The target is the copper chaperone PCu(A)C from Pseudomonadota.

Target sequence: MWRKLFCVSLLLAGNAWAGANDVIVDKVWLRESVPGQTSVTVQMNLTVNKAARLLSVSSPVAAAGEIQDVVMRKGKLQTGKVDSIRLNAHSTTLFGTRGMYLALVGLKQPLNAGDHIPLSLVLESGGKTFTVDTSAEVRALELSYQHYNDPTVKDHR

Starting minibinder sequence: SLSEEEKLIIKAVKKSISALENKKPKNKKEAIKELEKLINKLAKFDSDTAFQFALESLVTVEQVKAE

All structures and binding effects here are computed rather than measured, so read each as a prediction.

## Design 1: K14->H

In helix 1, binder K14 rests against target V34 and L141. True or false: relative to the starting sequence, K14->H would favor binding.

Prediction: True. H14 keeps target V34, trades L141 for P35 and hydrogen-bonds to the P35 backbone. A compact polar ring may suit this loop better than a flexible lysine. This design becomes the parent sequence.

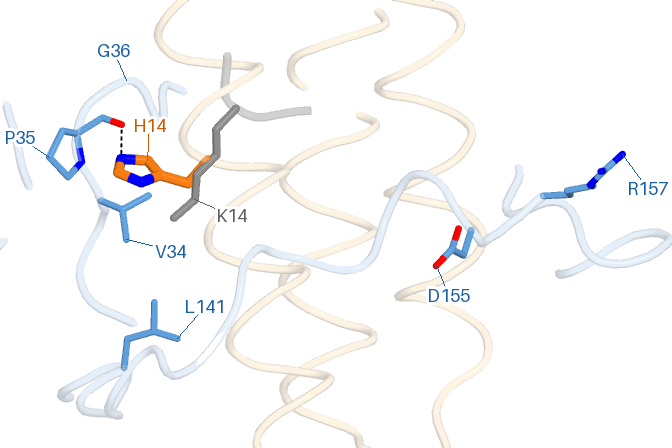
K14->H beside target V34, P35 and L141, with the old side chain gray, the new one orange and target residues blue. Throughout, dashed lines are the polar contacts of just the one model drawn; the discussion ignores those that don't recur across predictions.

## Design 2: H14->K/L55->V/L58->K

Binder H14 touches target V34 and P35. In helix 3, L55 meets target T41, V70 and Y101, and L58 lies along target L77, Q78 and T79. What happens to binding with H14->K/L55->V/L58->K?

Prediction: Binding decreases, so the parent sequence stands. K14 returns to target V34 and L141, V55 loses V70, and K58 keeps only T79. The binder shifts, and helix 2 loses contacts with target K76 and L77. Thinner nonpolar packing may contribute, but no single mutation can be blamed.

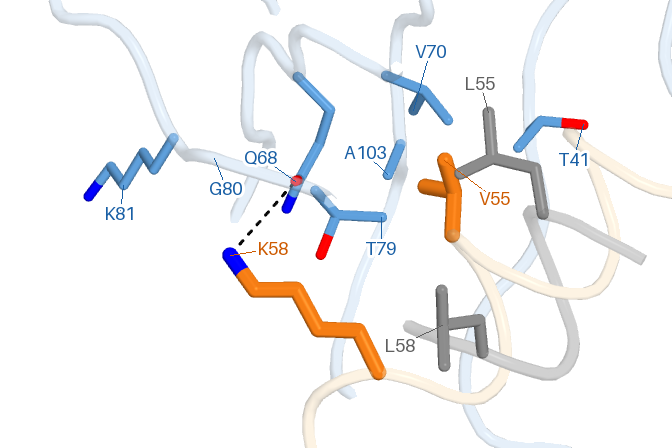
L55->V/L58->K near target T41, V70 and T79.

## Design 3: F53->Y/E56->D

In helix 3, binder F53 touches target V34, while E56 contacts target V40 and hydrogen-bonds to Q37 and T41. Should F53->Y/E56->D be avoided?

Prediction: No, it greatly boosts modeled binding. Y53 lies against target R31, L141 and E142, hydrogen-bonding to E142 and its backbone. The shorter D56 retains the bonds to target T41. The added hydroxyl and a closer-fitting acid may both help, and both enter the parent sequence.

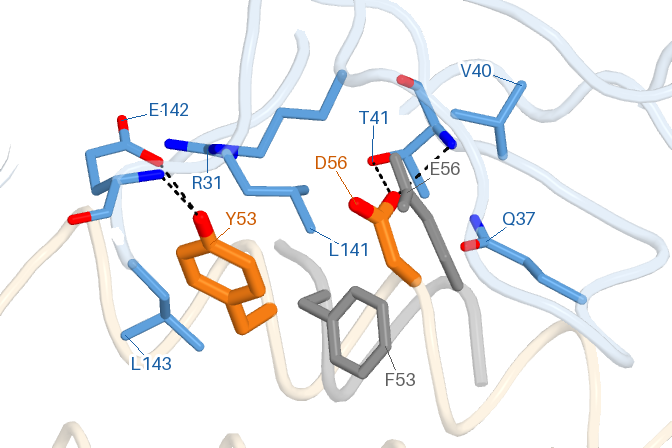
F53->Y/E56->D among target R31, T41, L141 and E142.

## Design 4: H14->K/Y53->F/T60->I

Binder H14 touches target V34, and Y53 bonds to target E142. In helix 3, T60 meets target Q37 and hydrogen-bonds to the T38 and S39 backbone. True or false: H14->K/Y53->F/T60->I strengthens binding.

Prediction: False; binding is expected to be far weaker. No reliable bound arrangement emerges, so new contacts cannot be read. Removing two hydrogen-bonding hydroxyls is one plausible cause. The mutations are dropped.

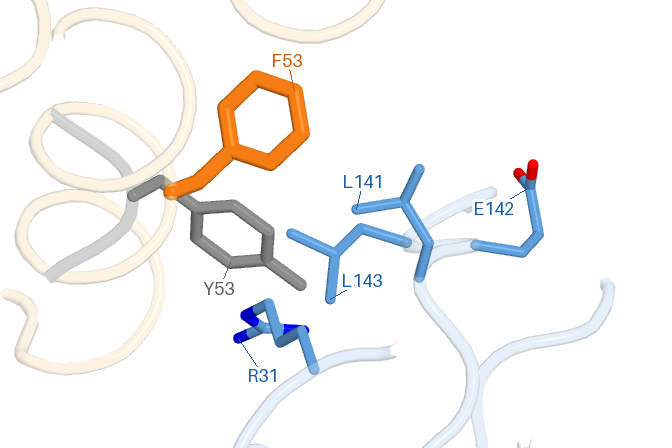
Y53->F with target R31, L141 and E142.

## Design 5: H14->K

In the parent sequence, binder H14 sits against target V34. After H14->K alone, does the binder hold the target more or less avidly?

Prediction: Much less avidly, it seems. K14 touches target V34 and L141, but binder S18, F51 and Y53 lose their packing against target P35, V70 and E142, respectively. Histidine, which stays, may help seat the wider interface.

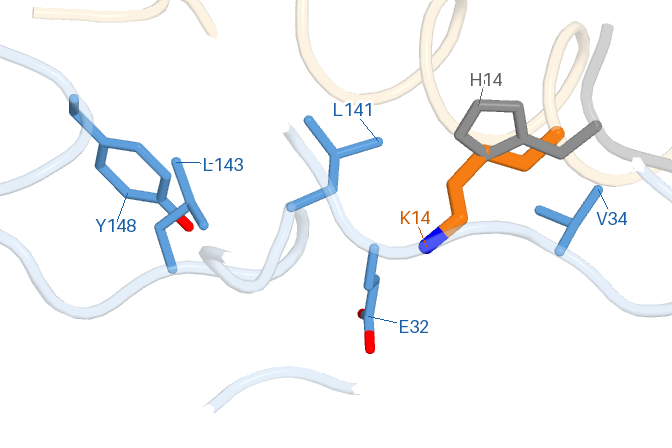
H14->K near target V34, L141 and L143.

## Design 6: K11->Y/A54->Y/T60->L

Binder K11, in helix 1, contacts target Y148. In helix 3, A54 grazes target L77 and T60 bonds to the backbone of target T38 and S39. True or false: relative to the parent sequence, K11->Y/A54->Y/T60->L would favor binding.

Prediction: False; it would strongly disfavor binding and is discarded. Y11 meets target L143 and Y145, Y54 meets L77, and L60 meets S39 and V40. The binder shifts, perhaps to fit the added bulk, and leucine cannot replace the threonine's hydrogen bonds.

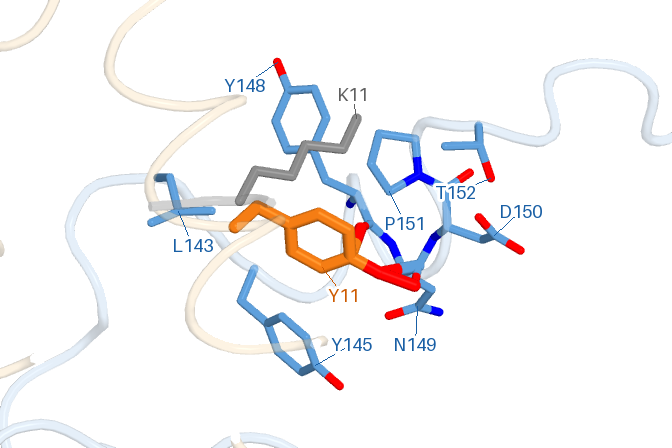
K11->Y beside target L143, Y145 and Y148.

## Design 7: K11->V/D48->H/Q52->L

Binder K11 touches target Y148. In helix 3, D48 has no steady partner, while Q52 hydrogen-bonds to target R31 and Q43. Suppose K11->V/D48->H/Q52->L is introduced: what happens to binding?

Prediction: Binding decreases sharply, and the parent sequence stands. V11 keeps target Y148 and H48 reaches target G96 and T97, but L52 merely rests on Q43. Binder Y53 also loses a bond to target E142. A disrupted polar network around target R31 is a possible cause.

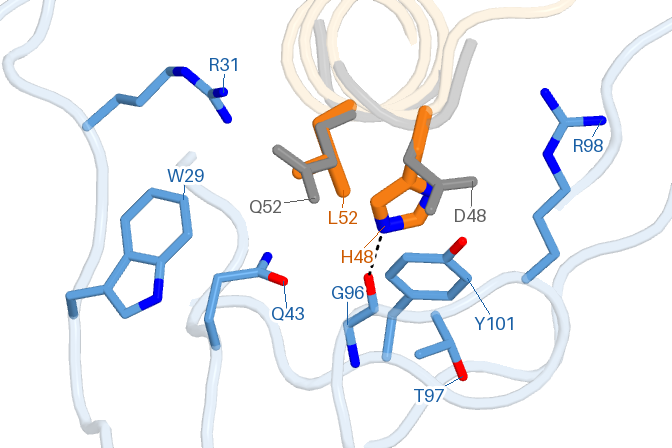
D48->H/Q52->L among target R31, Q43, G96 and T97.

## Design 8: Q63->I

Late in helix 3, binder Q63 leans on target V105. Should Q63->I be avoided?

Prediction: Yes, computed binding drops, so glutamine stays. I63 still touches target V105, while binder T60 rearranges its bonding to target S39. Isoleucine would seem a natural partner for valine, and the contacts do not clearly explain the loss.

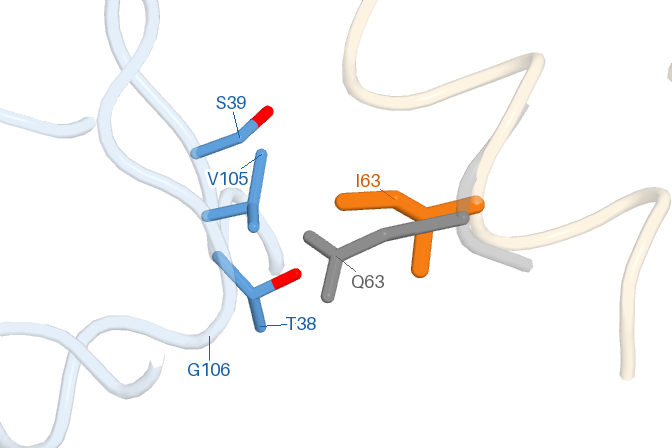
Q63->I near target T38, S39 and V105.

## Design 9: N40->D

In helix 2, binder N40 contacts target K76 and hydrogen-bonds to the L77 backbone. True or false: N40->D strengthens binding.

Prediction: False; binding is essentially unchanged, and the mutation is not kept. The similarly shaped D40 makes the same contacts. A negative charge beside target K76 apparently adds little.

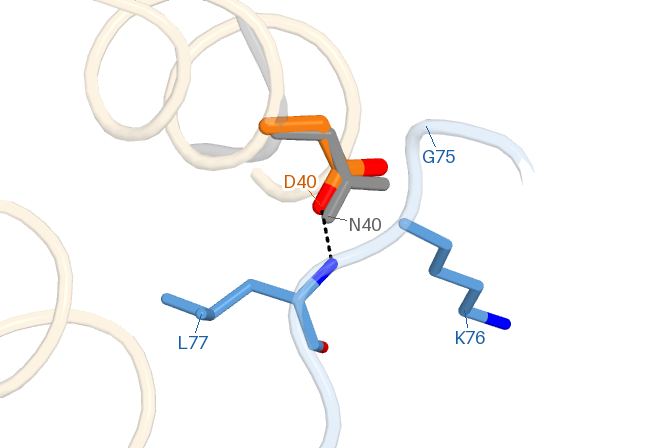
N40->D beside target G75, K76 and L77.

## Design 10: Y53->I/Q63->L

Binder Y53 engages target R31, L141 and E142, and Q63 touches target V105. After Y53->I/Q63->L, does the binder bind more or less avidly?

Prediction: Far less avidly, it seems, so the pair is set aside. I53 retains only target R31, while L63 stays on V105. Binder S18 and F51 lose their packing against target P35 and V70. The missing tyrosine bonds may matter, though the two mutations are not separated here.

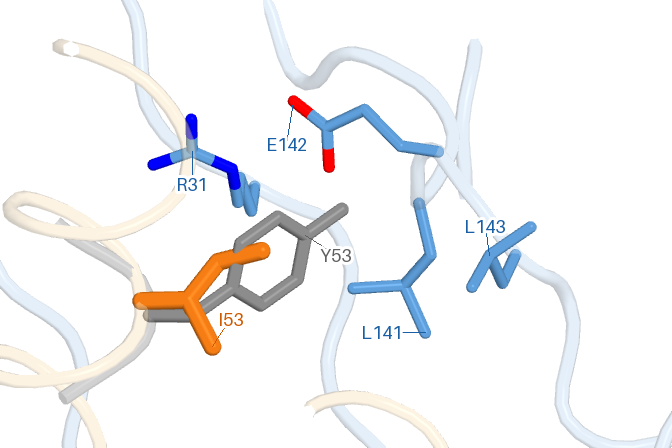
Y53->I with target R31, L141 and E142.

## Design 11: K11->I/K44->Y/D56->H

Binder K11 touches target Y148, K44 in helix 2 touches target G75, and D56 bonds to target T41. True or false: relative to the parent sequence, K11->I/K44->Y/D56->H would favor binding.

Prediction: False; it would heavily disfavor binding, and nothing carries forward. I11 adds target L143 and Y145, Y44 finds no stable partner, and H56 leaves T41 for target R31, E32 and Q37. The new contacts may not make up for losing the T41 anchor.

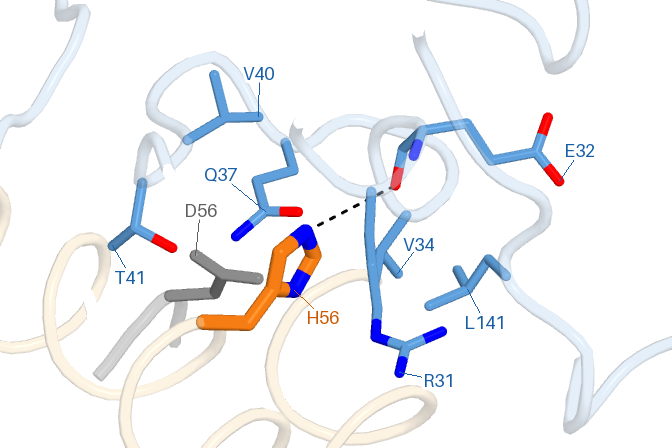
D56->H among target R31, E32, Q37 and T41.

## Design 12: N40->D/Y53->I/L55->V

Binder N40 contacts target K76 and L77; Y53 contacts target R31, L141 and E142; and L55 contacts target T41, V70 and Y101. What happens to binding with N40->D/Y53->I/L55->V?

Prediction: Binding increases, and all three mutations join the parent sequence. D40 preserves its contacts, I53 keeps only target R31, and V55 keeps V70 and Y101. Binder H14 gains target L141, and I17 gains target Q37.

Each mutation has already appeared in a neutral or poorer design, so context seems to matter. Smaller side chains on helix 3 might let helix 1 settle against the target, but the contacts leave this uncertain.

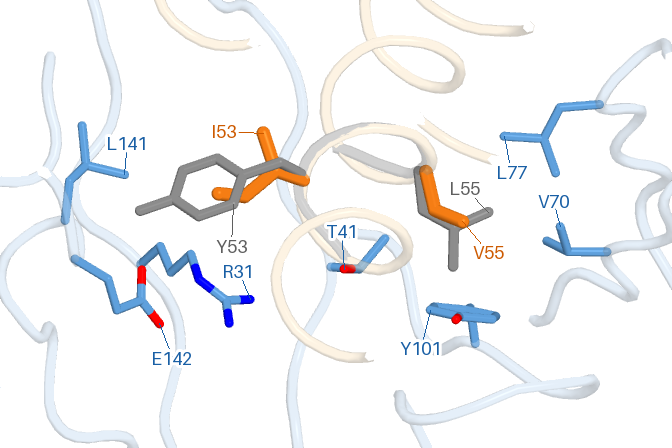
Y53->I/L55->V near target R31, V70 and Y101.

## Design 13: V55->P

Binder V55 sits midway along helix 3, against target V70 and Y101. Should V55->P be avoided?

Prediction: Yes, expected binding drops steeply, and the binder cannot be placed with confidence. Proline lacks the backbone amide hydrogen that a helix relies on, so it probably distorts the main binding helix. Valine stays.

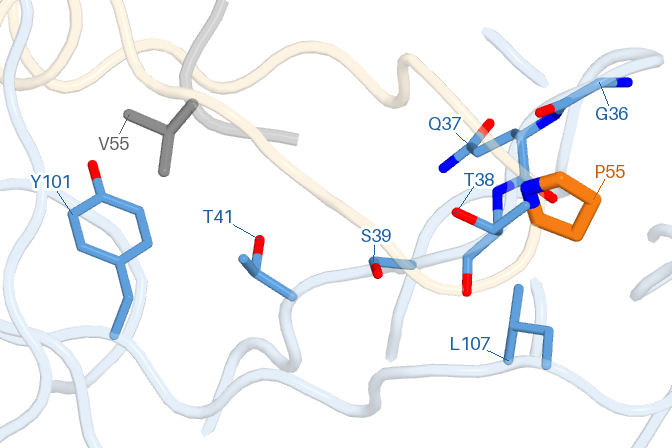
V55->P laid onto the parent sequence's pose, near target S39, T41 and Y101.

## Design 14: A43->I/D56->S

Binder A43, in helix 2, touches target L77, and D56 hydrogen-bonds to target T41 and its backbone. True or false: A43->I/D56->S strengthens binding.

Prediction: False; binding gets much weaker, and neither mutation is kept. I43 spreads across target M72, K76 and L77, but binder D40 loses its bond to L77. S56 only brushes target T41. Serine may be too short, and isoleucine may crowd its site.

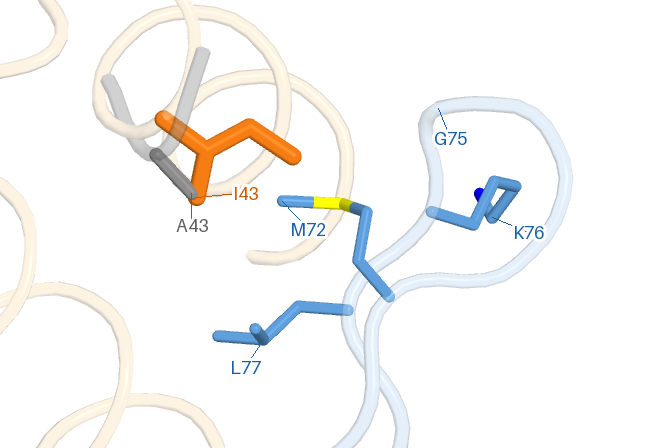
A43->I beside target M72, K76 and L77.

## Design 15: F51->Y

In helix 3, binder F51 nestles among target V70, L77, R98 and Y101. After F51->Y, does the binder bind more or less avidly?

Prediction: Apparently neither; binding looks unchanged, and phenylalanine stays. Y51 retains only target L77, so the contacts do not explain the tolerance. Either aromatic ring may be adequate here.

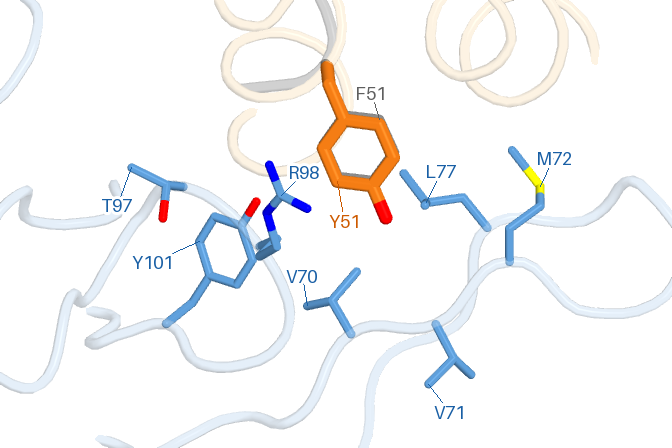
F51->Y among target V70, L77, R98 and Y101.

## Design 16: I39->V/V55->Y

Binder I39, in helix 2, skims target L77, while V55 meets target V70 and Y101. True or false: relative to the parent sequence, I39->V/V55->Y would favor binding.

Prediction: False; it would strongly disfavor binding and is dropped. V39 still scarcely reaches target L77. Y55 adds target T41, Q68, L77 and T79, hydrogen-bonding to Q68 and T79. More contacts need not mean a better fit: tyrosine may be too bulky for a site that accepts valine or leucine.

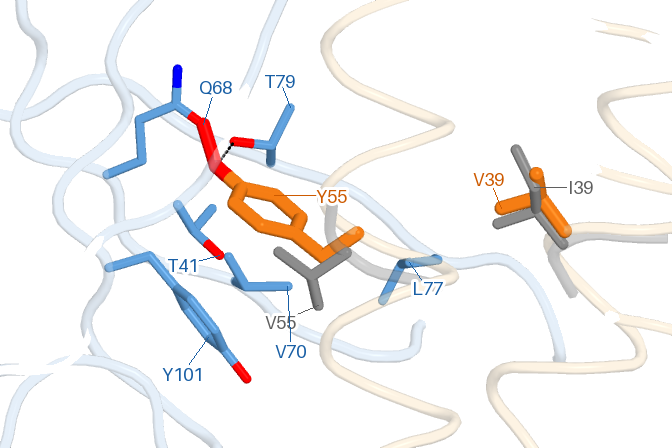
I39->V/V55->Y near target Q68, V70, L77, T79 and Y101.

## Design 17: D40->N/V59->N/Q63->L

Binder D40 contacts target K76 and L77. In helix 3, V59 touches target S39 and Q63 touches target V105. If D40->N/V59->N/Q63->L is introduced, what happens to binding?

Prediction: Binding stays about the same, and the parent sequence is retained. N40 keeps the same partners, N59 hydrogen-bonds to target Q68, and L63 adds target T38. Packing lost elsewhere, at target Q37, T79 and E142, may offset these gains.

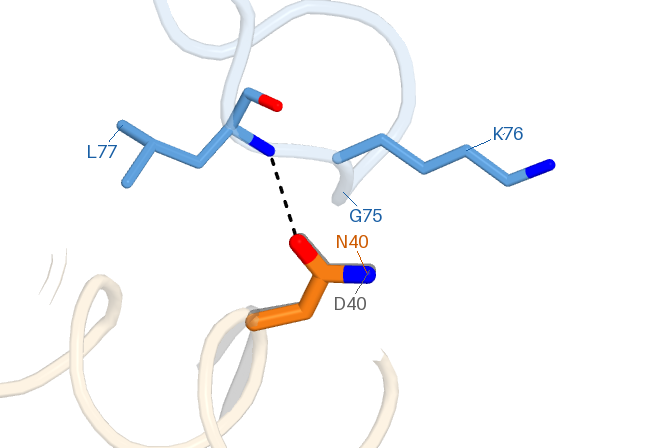
D40->N beside target G75, K76 and L77.

## What the predictions favor

Design 12 is the best overall, with far better predicted binding than the start and a confidently modeled interface. It carries K14->H/N40->D/F53->I/L55->V/E56->D.

Final sequence: SLSEEEKLIIKAVHKSISALENKKPKNKKEAIKELEKLIDKLAKFDSDTAFQIAVDSLVTVEQVKAE

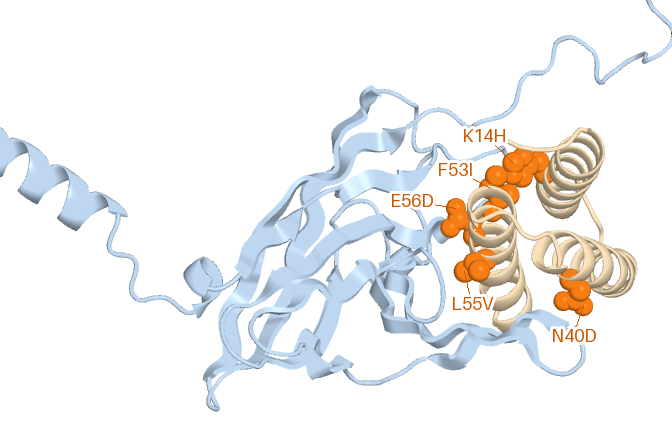
The final complex, with the target pale blue, the binder pale orange and side chains that differ from the start as orange spheres.

Helix 3 carries most of the modeled interface. Against the nonpolar patch of target V70, L77 and Y101, the predictions favor an aromatic ring at binder position 51 and a modest aliphatic side chain at 55, with L58 alongside. They also favor keeping the binder's polar anchors: Q52 for target R31 and Q43, D56 for target T41, and T60 for the backbone of target T38 and S39. Support for L58 and these anchors comes only from combined mutations. Binder position 53 takes tyrosine or isoleucine, depending on the accompanying mutations.

On helix 1, histidine at 14, beside target V34, is the clearest single preference. On helix 2, asparagine and aspartate at 40 serve equally to bond to the target L77 backbone, with a small A43 nearby.

The predictions argue against lysine at binder position 14, proline at 55 and isoleucine at 63. Less directly, they disfavor a bulky ring at 55 and trading the polar anchors for extra nonpolar contact.